The target is dihydrofolate reductase from Bacillales.

Target sequence: MRKLIVYMATSLDGYIADNKGSYDWLAENLRELDLTTFHASVDTVLLGRVTHDQIVNEIERQHHPYPNVQSYVFTRSERENTESITYTHASVCDVVRELKTQDGKDIWLLGGTALVGQLQRENLIDEYHITTLPVLLGDGVPLFSKQKEAKQLGLNEVIVRGSKVITKYCVK

Starting minibinder: SAFKLFQAIQYIYFLVMKSGLKDSKKPERFAERILLLSKLSKKEAKELLEKYAKKFSESKNIEELNKAFSDFMYEFVKKFMR

Co-folded model of the target and the binder:
Amino acid sequence: MRKLIVYMATSLDGYIADNKGSYDWLAENLRELDLTTFHASVDTVLLGRVTHDQIVNEIERQHHPYPNVQSYVFTRSERENTESITYTHASVCDVVRELKTQDGKDIWLLGGTALVGQLQRENLIDEYHITTLPVLLGDGVPLFSKQKEAKQLGLNEVIVRGSKVITKYCVK
Amino acid sequence: SAFKLFQAIQYIYFLVMKSGLKDSKKPERFAERILLLSKLSKKEAKELLEKYAKKFSESKNIEELNKAFSDFMYEFVKKFMR
Repeated sequence: MRKLIVYMATSLDGYIADNKGSYDWLAENLRELDLTTFHASVDTVLLGRVTHDQIVNEIERQHHPYPNVQSYVFTRSERENTESITYTHASVCDVVRELKTQDGKDIWLLGGTALVGQLQRENLIDEYHITTLPVLLGDGVPLFSKQKEAKQLGLNEVIVRGSKVITKYCVK
Repeated sequence: SAFKLFQAIQYIYFLVMKSGLKDSKKPERFAERILLLSKLSKKEAKELLEKYAKKFSESKNIEELNKAFSDFMYEFVKKFMR
């Protein structure tokens, strides 16, 4: 069965961005980065319109298809789908429920925090793959928004890569 | 933010990886896009891109391409985002 996976990096103290705009901790995260293992395991990406427009539309000037990738862009704007990109104003939760009935590789929840929060509240996230960086930011944007209830997770795997620790958690 | 840049890097790499290696110019377009997202367009960044454009085009498999991307992004951030 296809899994919905949150794949994110955080500081040791739980932040995904500092309040000062420093890039030093990002550089160390890019060192010894494995860009193949997770990305080979997924064939579908969920993301917001702003992230998509900044990255994908500007790359696809020749309208080249990505035949092994499906991207779902959540937007209120009317736009024509391509072979590999679906623009939708449907609920992200409804889209995920439908995707999980289909055959395929896993689903990458790229973000942002609003989509993560919605899917977490509906118990639709199957795994959390968190890269913990060896930095204390002291303040910043928290990885997870506030939720009503604690959720217990199971540990599937721990990977040490240089000074980074990658933990893979599943929902019990 | 730095986190958003990290996510963009991974998403663009994911798209390039899934398209395969038959379009040798896609890695170069990826690197140009990263530079634009960081809002840096300095002469030194162009020289770095040209250096890595050769490494991208010479990559024979996904592992070599991953190494080239990782090295490019590390060097770019260390030199131009400090």

Every structure and binding outcome here comes from computation, not from experiment.

## Position 17

The binder's Met17 rests against target His39. What does isoleucine in place of Met17 do?

The mutation is predicted to be harmless but no improvement, so the starting design remains the template, the best design so far on which each variant is built. Ile17 only grazes His39, suggesting that close packing here is not essential.

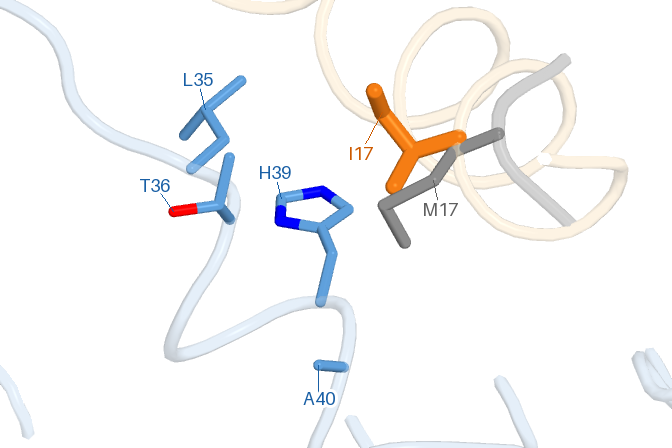
Isoleucine in place of Met17, with the old side chain gray, the new one orange, and target Leu35, Thr36, His39 and Ala40 blue. Only one of the repeated predictions is pictured each time, with dashes for its possible hydrogen bonds; the text goes by what most predictions agree on, which may be fewer bonds.

## Position 8

Does it help to put isoleucine in place of Ala8, which touches target Ile55?

Predicted binding is about the same, and the template stays. Ile8 reaches target Gln54 as well as Ile55, while binder Phe6 loses target Leu33. There seems to be room here, but little reward for filling it.

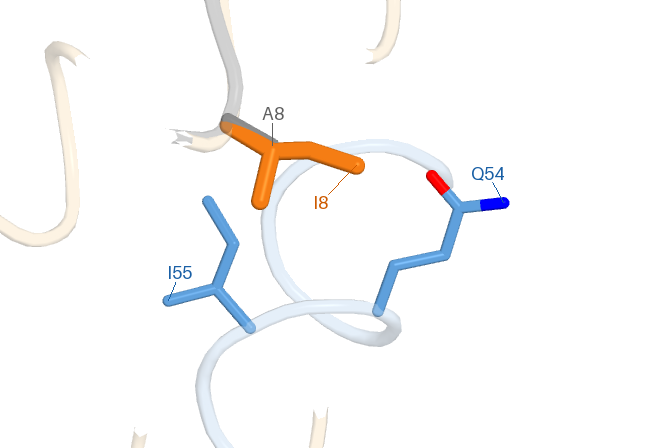
Isoleucine in place of Ala8, beside target Gln54 and Ile55.

## Position 10

Binder Gln10 hydrogen-bonds to target Tyr7 and, through its backbone, His39, and also touches Trp108. How does tryptophan in place of Gln10 fare?

It is predicted to bind better and becomes the template. Trp10 gives up those hydrogen bonds and lies against target Tyr7, Leu35 and Trp108. Its broad ring probably suits this largely nonpolar patch.

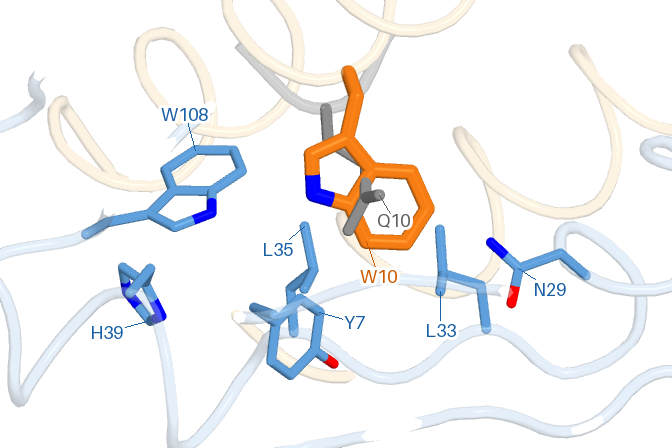
Tryptophan in place of Gln10, among target Tyr7, Leu35, His39 and Trp108.

## Positions 11 and 18

Binder Tyr11 contacts target Val45, Leu47, Ile55 and Leu110 and hydrogen-bonds to Ser71. Binder Lys18 bonds to the backbone of target His39 and Val42, near the like-charged Lys105. What follows from threonine in place of Tyr11 and tryptophan in place of Lys18?

The pair is predicted to be very damaging, and no reliable bound structure emerges. Threonine is probably too short for tyrosine's pocket, and tryptophan lacks lysine's flexible amine. Either loss could be responsible.

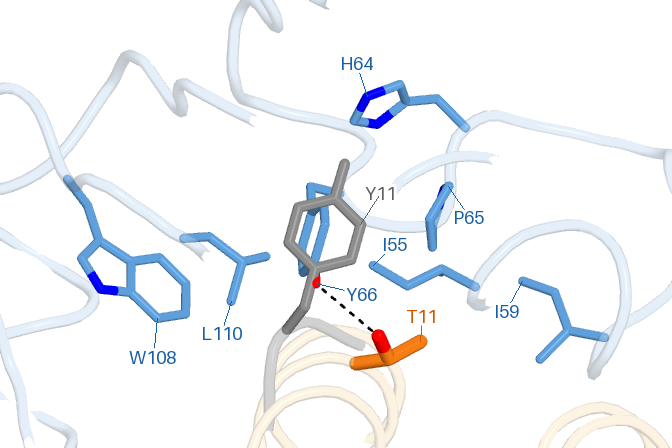
Threonine in place of Tyr11, with target Ile55, Tyr66, Trp108 and Leu110.

## Positions 4, 18 and 70

What about asparagine in place of Lys4, glutamine in place of Lys18 and leucine in place of Ser70? Lys4 touches target Val50. The other two hydrogen-bond to target backbone, Lys18 at His39 and Val42, and Ser70 at Leu30, Glu32 and Leu33.

This variant is far inferior by the score, and its placement is uncertain. Leucine has no hydroxyl to replace serine's, a plausible cause, though the lysine mutations may contribute.

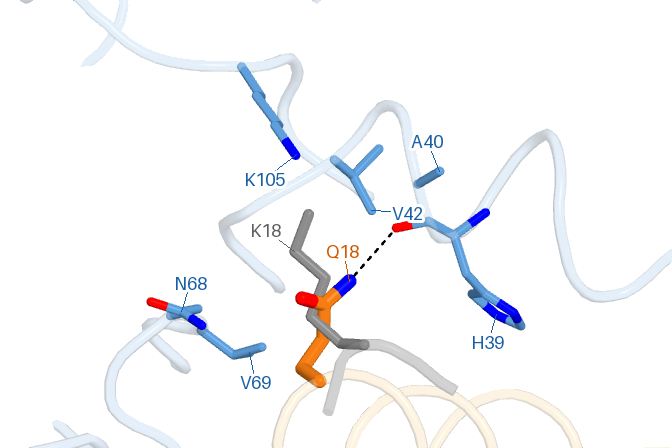
Glutamine in place of Lys18, near target His39, Val42, Val69 and Lys105.

## Positions 3, 14 and 37

Binder Phe3 meets target Met8, Ile16 and Ala17; binder Phe14 sits among target His39, Val42, Val45, Val69 and Trp108; binder Leu37 brushes target Glu58. What happens with valine in place of Phe3, tyrosine in place of Phe14 and phenylalanine in place of Leu37?

Together they are predicted to weaken binding. With no trustworthy pose, the cause stays open: valine may leave a gap, or tyrosine may bury an unpartnered hydroxyl.

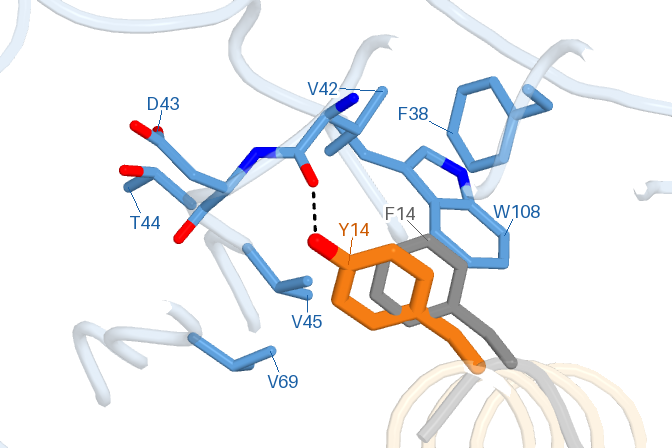
Tyrosine in place of Phe14, among target Val42, Val45, Val69 and Trp108.

## Positions 2, 4 and 10

How does the template respond to serine in place of Ala2, threonine in place of Lys4 and glutamate in place of Trp10? Ala2 lies along target Gly21 to Tyr23, Lys4 meets target Val50, and Trp10 contacts target Tyr7, Leu35 and Trp108.

The mutations are predicted to be tolerated, without gain, and are not kept. The binder shifts, leaving Ser2 and Thr4 with little target contact. Glu10 still touches Tyr7 and Trp108 and hydrogen-bonds to target His39, so a polar bond may offset the missing ring.

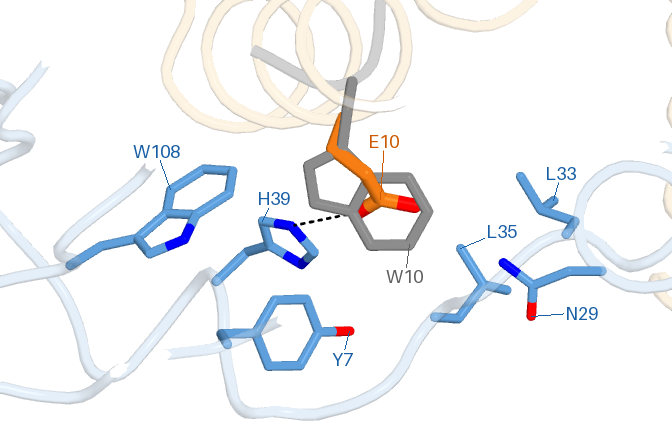
Glutamate in place of Trp10, near target Tyr7, Leu35, His39 and Trp108.

## Positions 3 and 17

Binder Phe3 rests on target Met8, Ile16 and Ala17, and binder Met17 on target Thr36 and His39. What comes of tyrosine in place of Phe3 with leucine in place of Met17?

The combination is predicted to be advantageous, and both carry forward. Tyr3 retains Met8 and Ile16, while Leu17 spans target Leu35 and His39. Binder Tyr13 also gains a hydrogen bond to the backbone of target Leu33. The helix may sit better, though neither mutation can be credited alone.

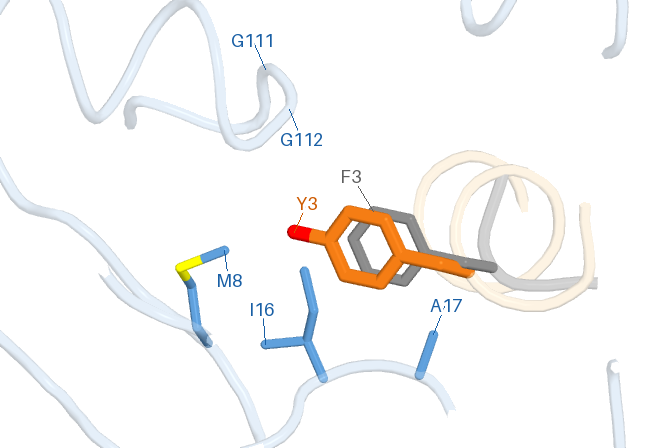
Tyrosine in place of Phe3, beside target Met8, Ile16 and Ala17.

## Position 13

Besides making that hydrogen bond, binder Tyr13 leans on target Leu33 and Leu35. What does glutamine in place of Tyr13 do?

It is predicted to strengthen binding and joins the template. Gln13 hardly reaches Leu35, so its own contacts do not explain the gain. A smaller residue may let the helix resettle: binder Leu5 now meets target Leu26, although other contacts vanish.

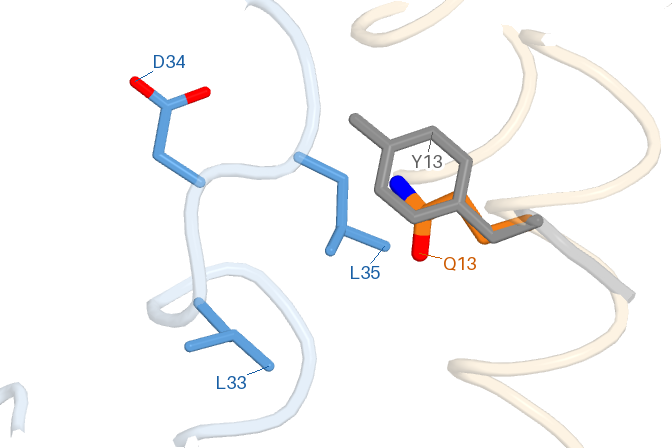
Glutamine in place of Tyr13, next to target Leu33, Asp34 and Leu35.

## Lysine at 74

Binder Tyr74 lies against target Ala27 and Arg31. How does lysine in place of Tyr74 compare?

It is predicted to bind far worse. Lys74 touches target Leu30 instead, and the salt bridge from binder Asp71 to Arg31 disappears. Losing the ring's packing probably matters, perhaps compounded by repulsion from the arginine.

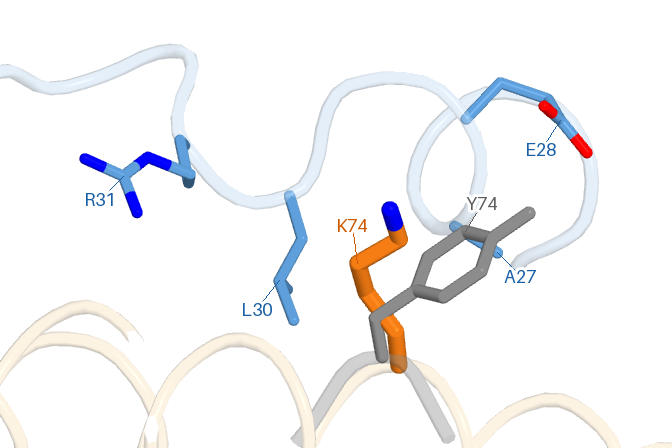
Lysine in place of Tyr74, with target Ala27, Glu28, Leu30 and Arg31.

## Position 17 again

What is the effect of threonine in place of Leu17, which contacts target Leu35 and His39?

This mutation is predicted to be very harmful. Thr17 gains a hydrogen bond to His39 but loses Leu35. Since methionine and isoleucine performed alike earlier, the position seems to favor a larger, nonpolar side chain over a short, polar one.

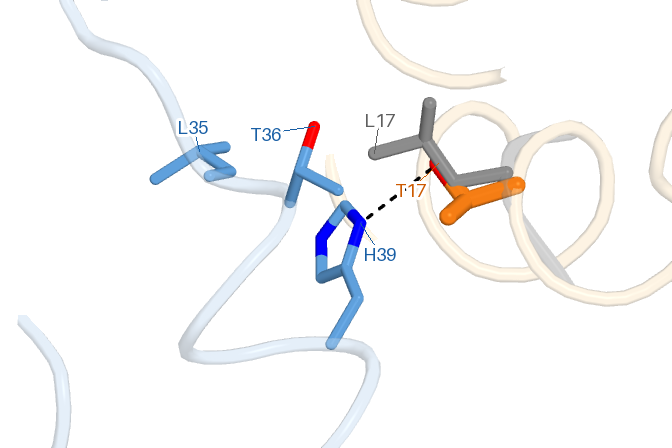
Threonine in place of Leu17, by target Leu35, Thr36 and His39.

## Glutamate at 74

What about glutamate in place of Tyr74, whose ring covers target Ala27 and Arg31?

The variant is much inferior by the score and cannot be placed reliably. A negative charge might seem suited to arginine, but with both charges faring badly, the missing aromatic surface is the likelier explanation.

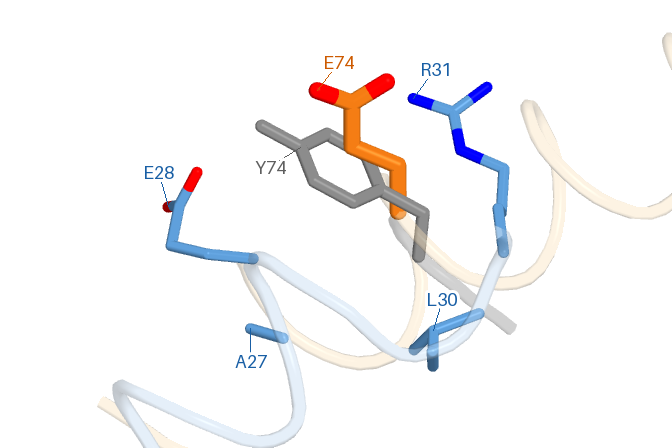
Glutamate in place of Tyr74, laid onto the template's pose beside target Ala27, Glu28, Leu30 and Arg31.

## Positions 12 and 14

Binder Ile12 touches target Ile55, and binder Phe14 fills the space among target His39, Val42, Val45, Val69 and Trp108. What results from valine in place of Ile12 and alanine in place of Phe14?

Predicted binding weakens sharply, leaving no dependable structure to inspect. Removing the phenyl ring probably empties a hydrophobic pocket, although this variant does not separate the two mutations.

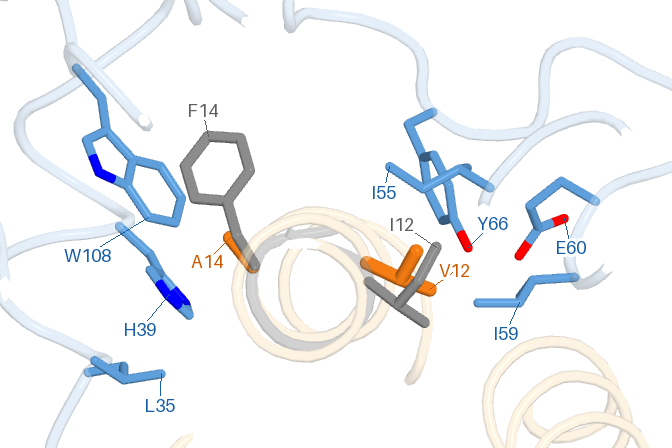
Alanine in place of Phe14 and valine in place of Ile12, with target His39, Ile55 and Trp108.

## Positions 6 and 21

Binder Phe6 contacts target Trp25, Leu26, Asn29 and Leu30, whereas Leu21, in a binder loop, has no lasting target contact. How do leucine in place of Phe6 and proline in place of Leu21 fare?

The pair is predicted to be helpful, giving a new template. Leu6 retains Trp25, Leu26 and Leu30, and Pro21 stays off the target. The contacts offer no clear explanation; leucine may fit more easily, or proline may stiffen the loop.

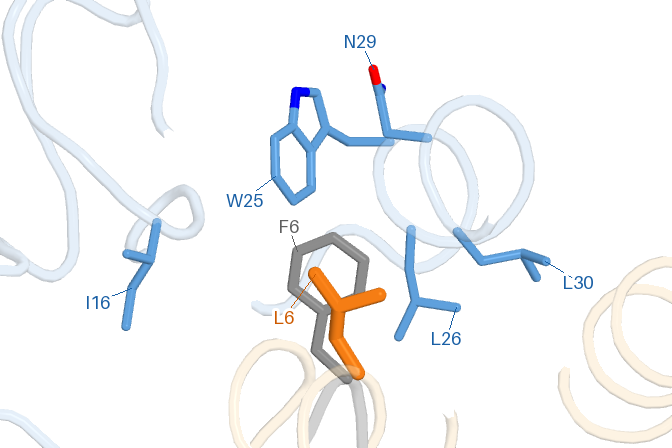
Leucine in place of Phe6, among target Trp25, Leu26, Asn29 and Leu30.

## Position 66

Binder Asn66 sits against target Thr36. Does serine in place of Asn66 matter?

It is predicted to bind worse, so asparagine stays. Ser66 only skims Thr36 and is probably too short to support this edge of the interface.

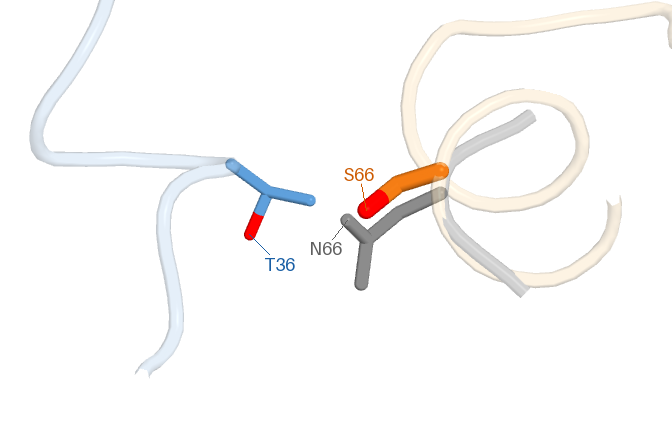
Serine in place of Asn66, beside target Thr36.

## Positions 12, 62 and 73

What happens with alanine in place of Ile12, methionine in place of Ile62 and alanine in place of Met73? Ile12 meets target Ile55, Val56 and Ile59; Ile62 meets target Thr36 and His39; Met73 meets target Leu30.

The variant is superior by the score and becomes the template. The new residues keep Ile55, His39 and Leu30, respectively, and binder Tyr3 gains a hydrogen bond to the backbone of target Ala9. Less bulk may let the helices settle, but the individual contributions are unknown.

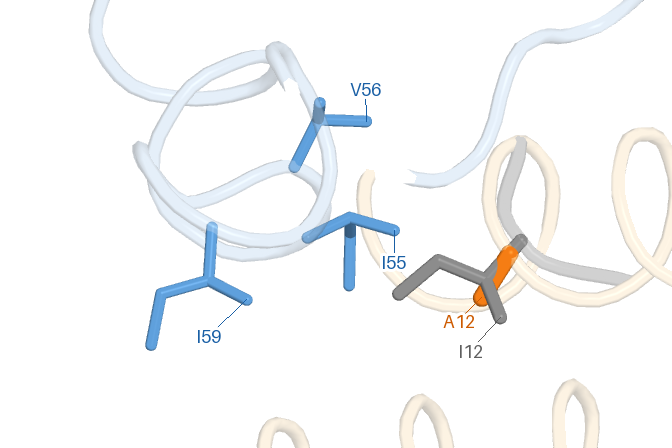
Alanine in place of Ile12, near target Ile55, Val56 and Ile59.

## Position 70

Binder Ser70 hydrogen-bonds to the backbone of target Leu30, Glu32 and Leu33. What does asparagine in place of Ser70 do?

The mutation is predicted to be harmful and is dropped. Asn70 loses those bonds and merely brushes Leu30. As the earlier leucine variant also suggests, this turn seems to need a small hydroxyl-bearing residue.

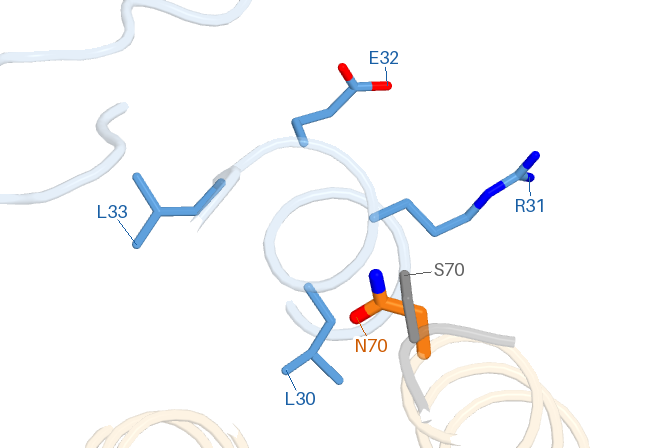
Asparagine in place of Ser70, with target Leu30, Arg31, Glu32 and Leu33.

## What the predictions favor

The best design is the variant mutated at positions 12, 62 and 73, which also inherits Tyr3, Leu6, Trp10, Gln13, Leu17 and Pro21. It is predicted to bind far better than the start, with a confidently modelled interface.

Final sequence: SAYKLLQAIWYAQFLVLKSGPKDSKKPERFAERILLLSKLSKKEAKELLEKYAKKFSESKNMEELNKAFSDFAYEFVKKFMR

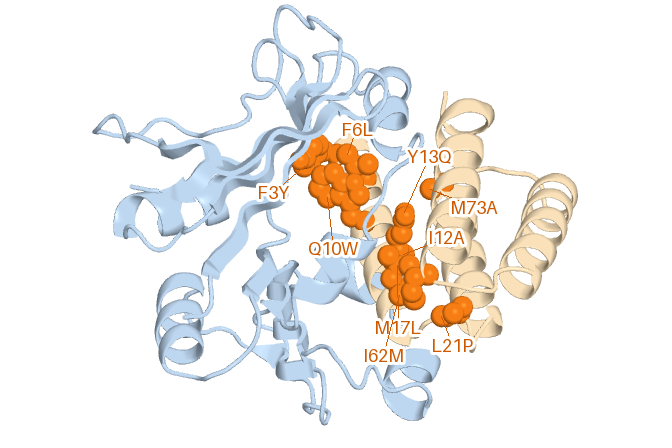
The final complex, with the target pale blue, the binder pale orange and side chains that differ from the start as orange spheres.

On the binder's first helix, the predictions favor an aromatic core: Trp10 against target Tyr7 and Trp108, Tyr11 reaching target Leu47 and Ser71, and Phe14 among the target's valines. Binder Lys18 adds hydrogen bonds to target backbone. Support for positions 11, 14 and 18 comes only from combined mutations, and glutamate is tolerated at 10 in one combination. Position 17 favors a nonpolar residue such as leucine, and 13 favors glutamine over tyrosine.

On the fourth helix, they favor asparagine at 66, serine at 70 for backbone hydrogen bonds, and tyrosine at 74 against target Ala27 and Arg31. They argue against lysine or glutamate at 74, larger residues at 70, threonine at 17, and shrinking 11, 14 or 66. Bulk elsewhere appears dispensable: it brings no gain at 8, and the best design has smaller residues at 6, 12 and 73.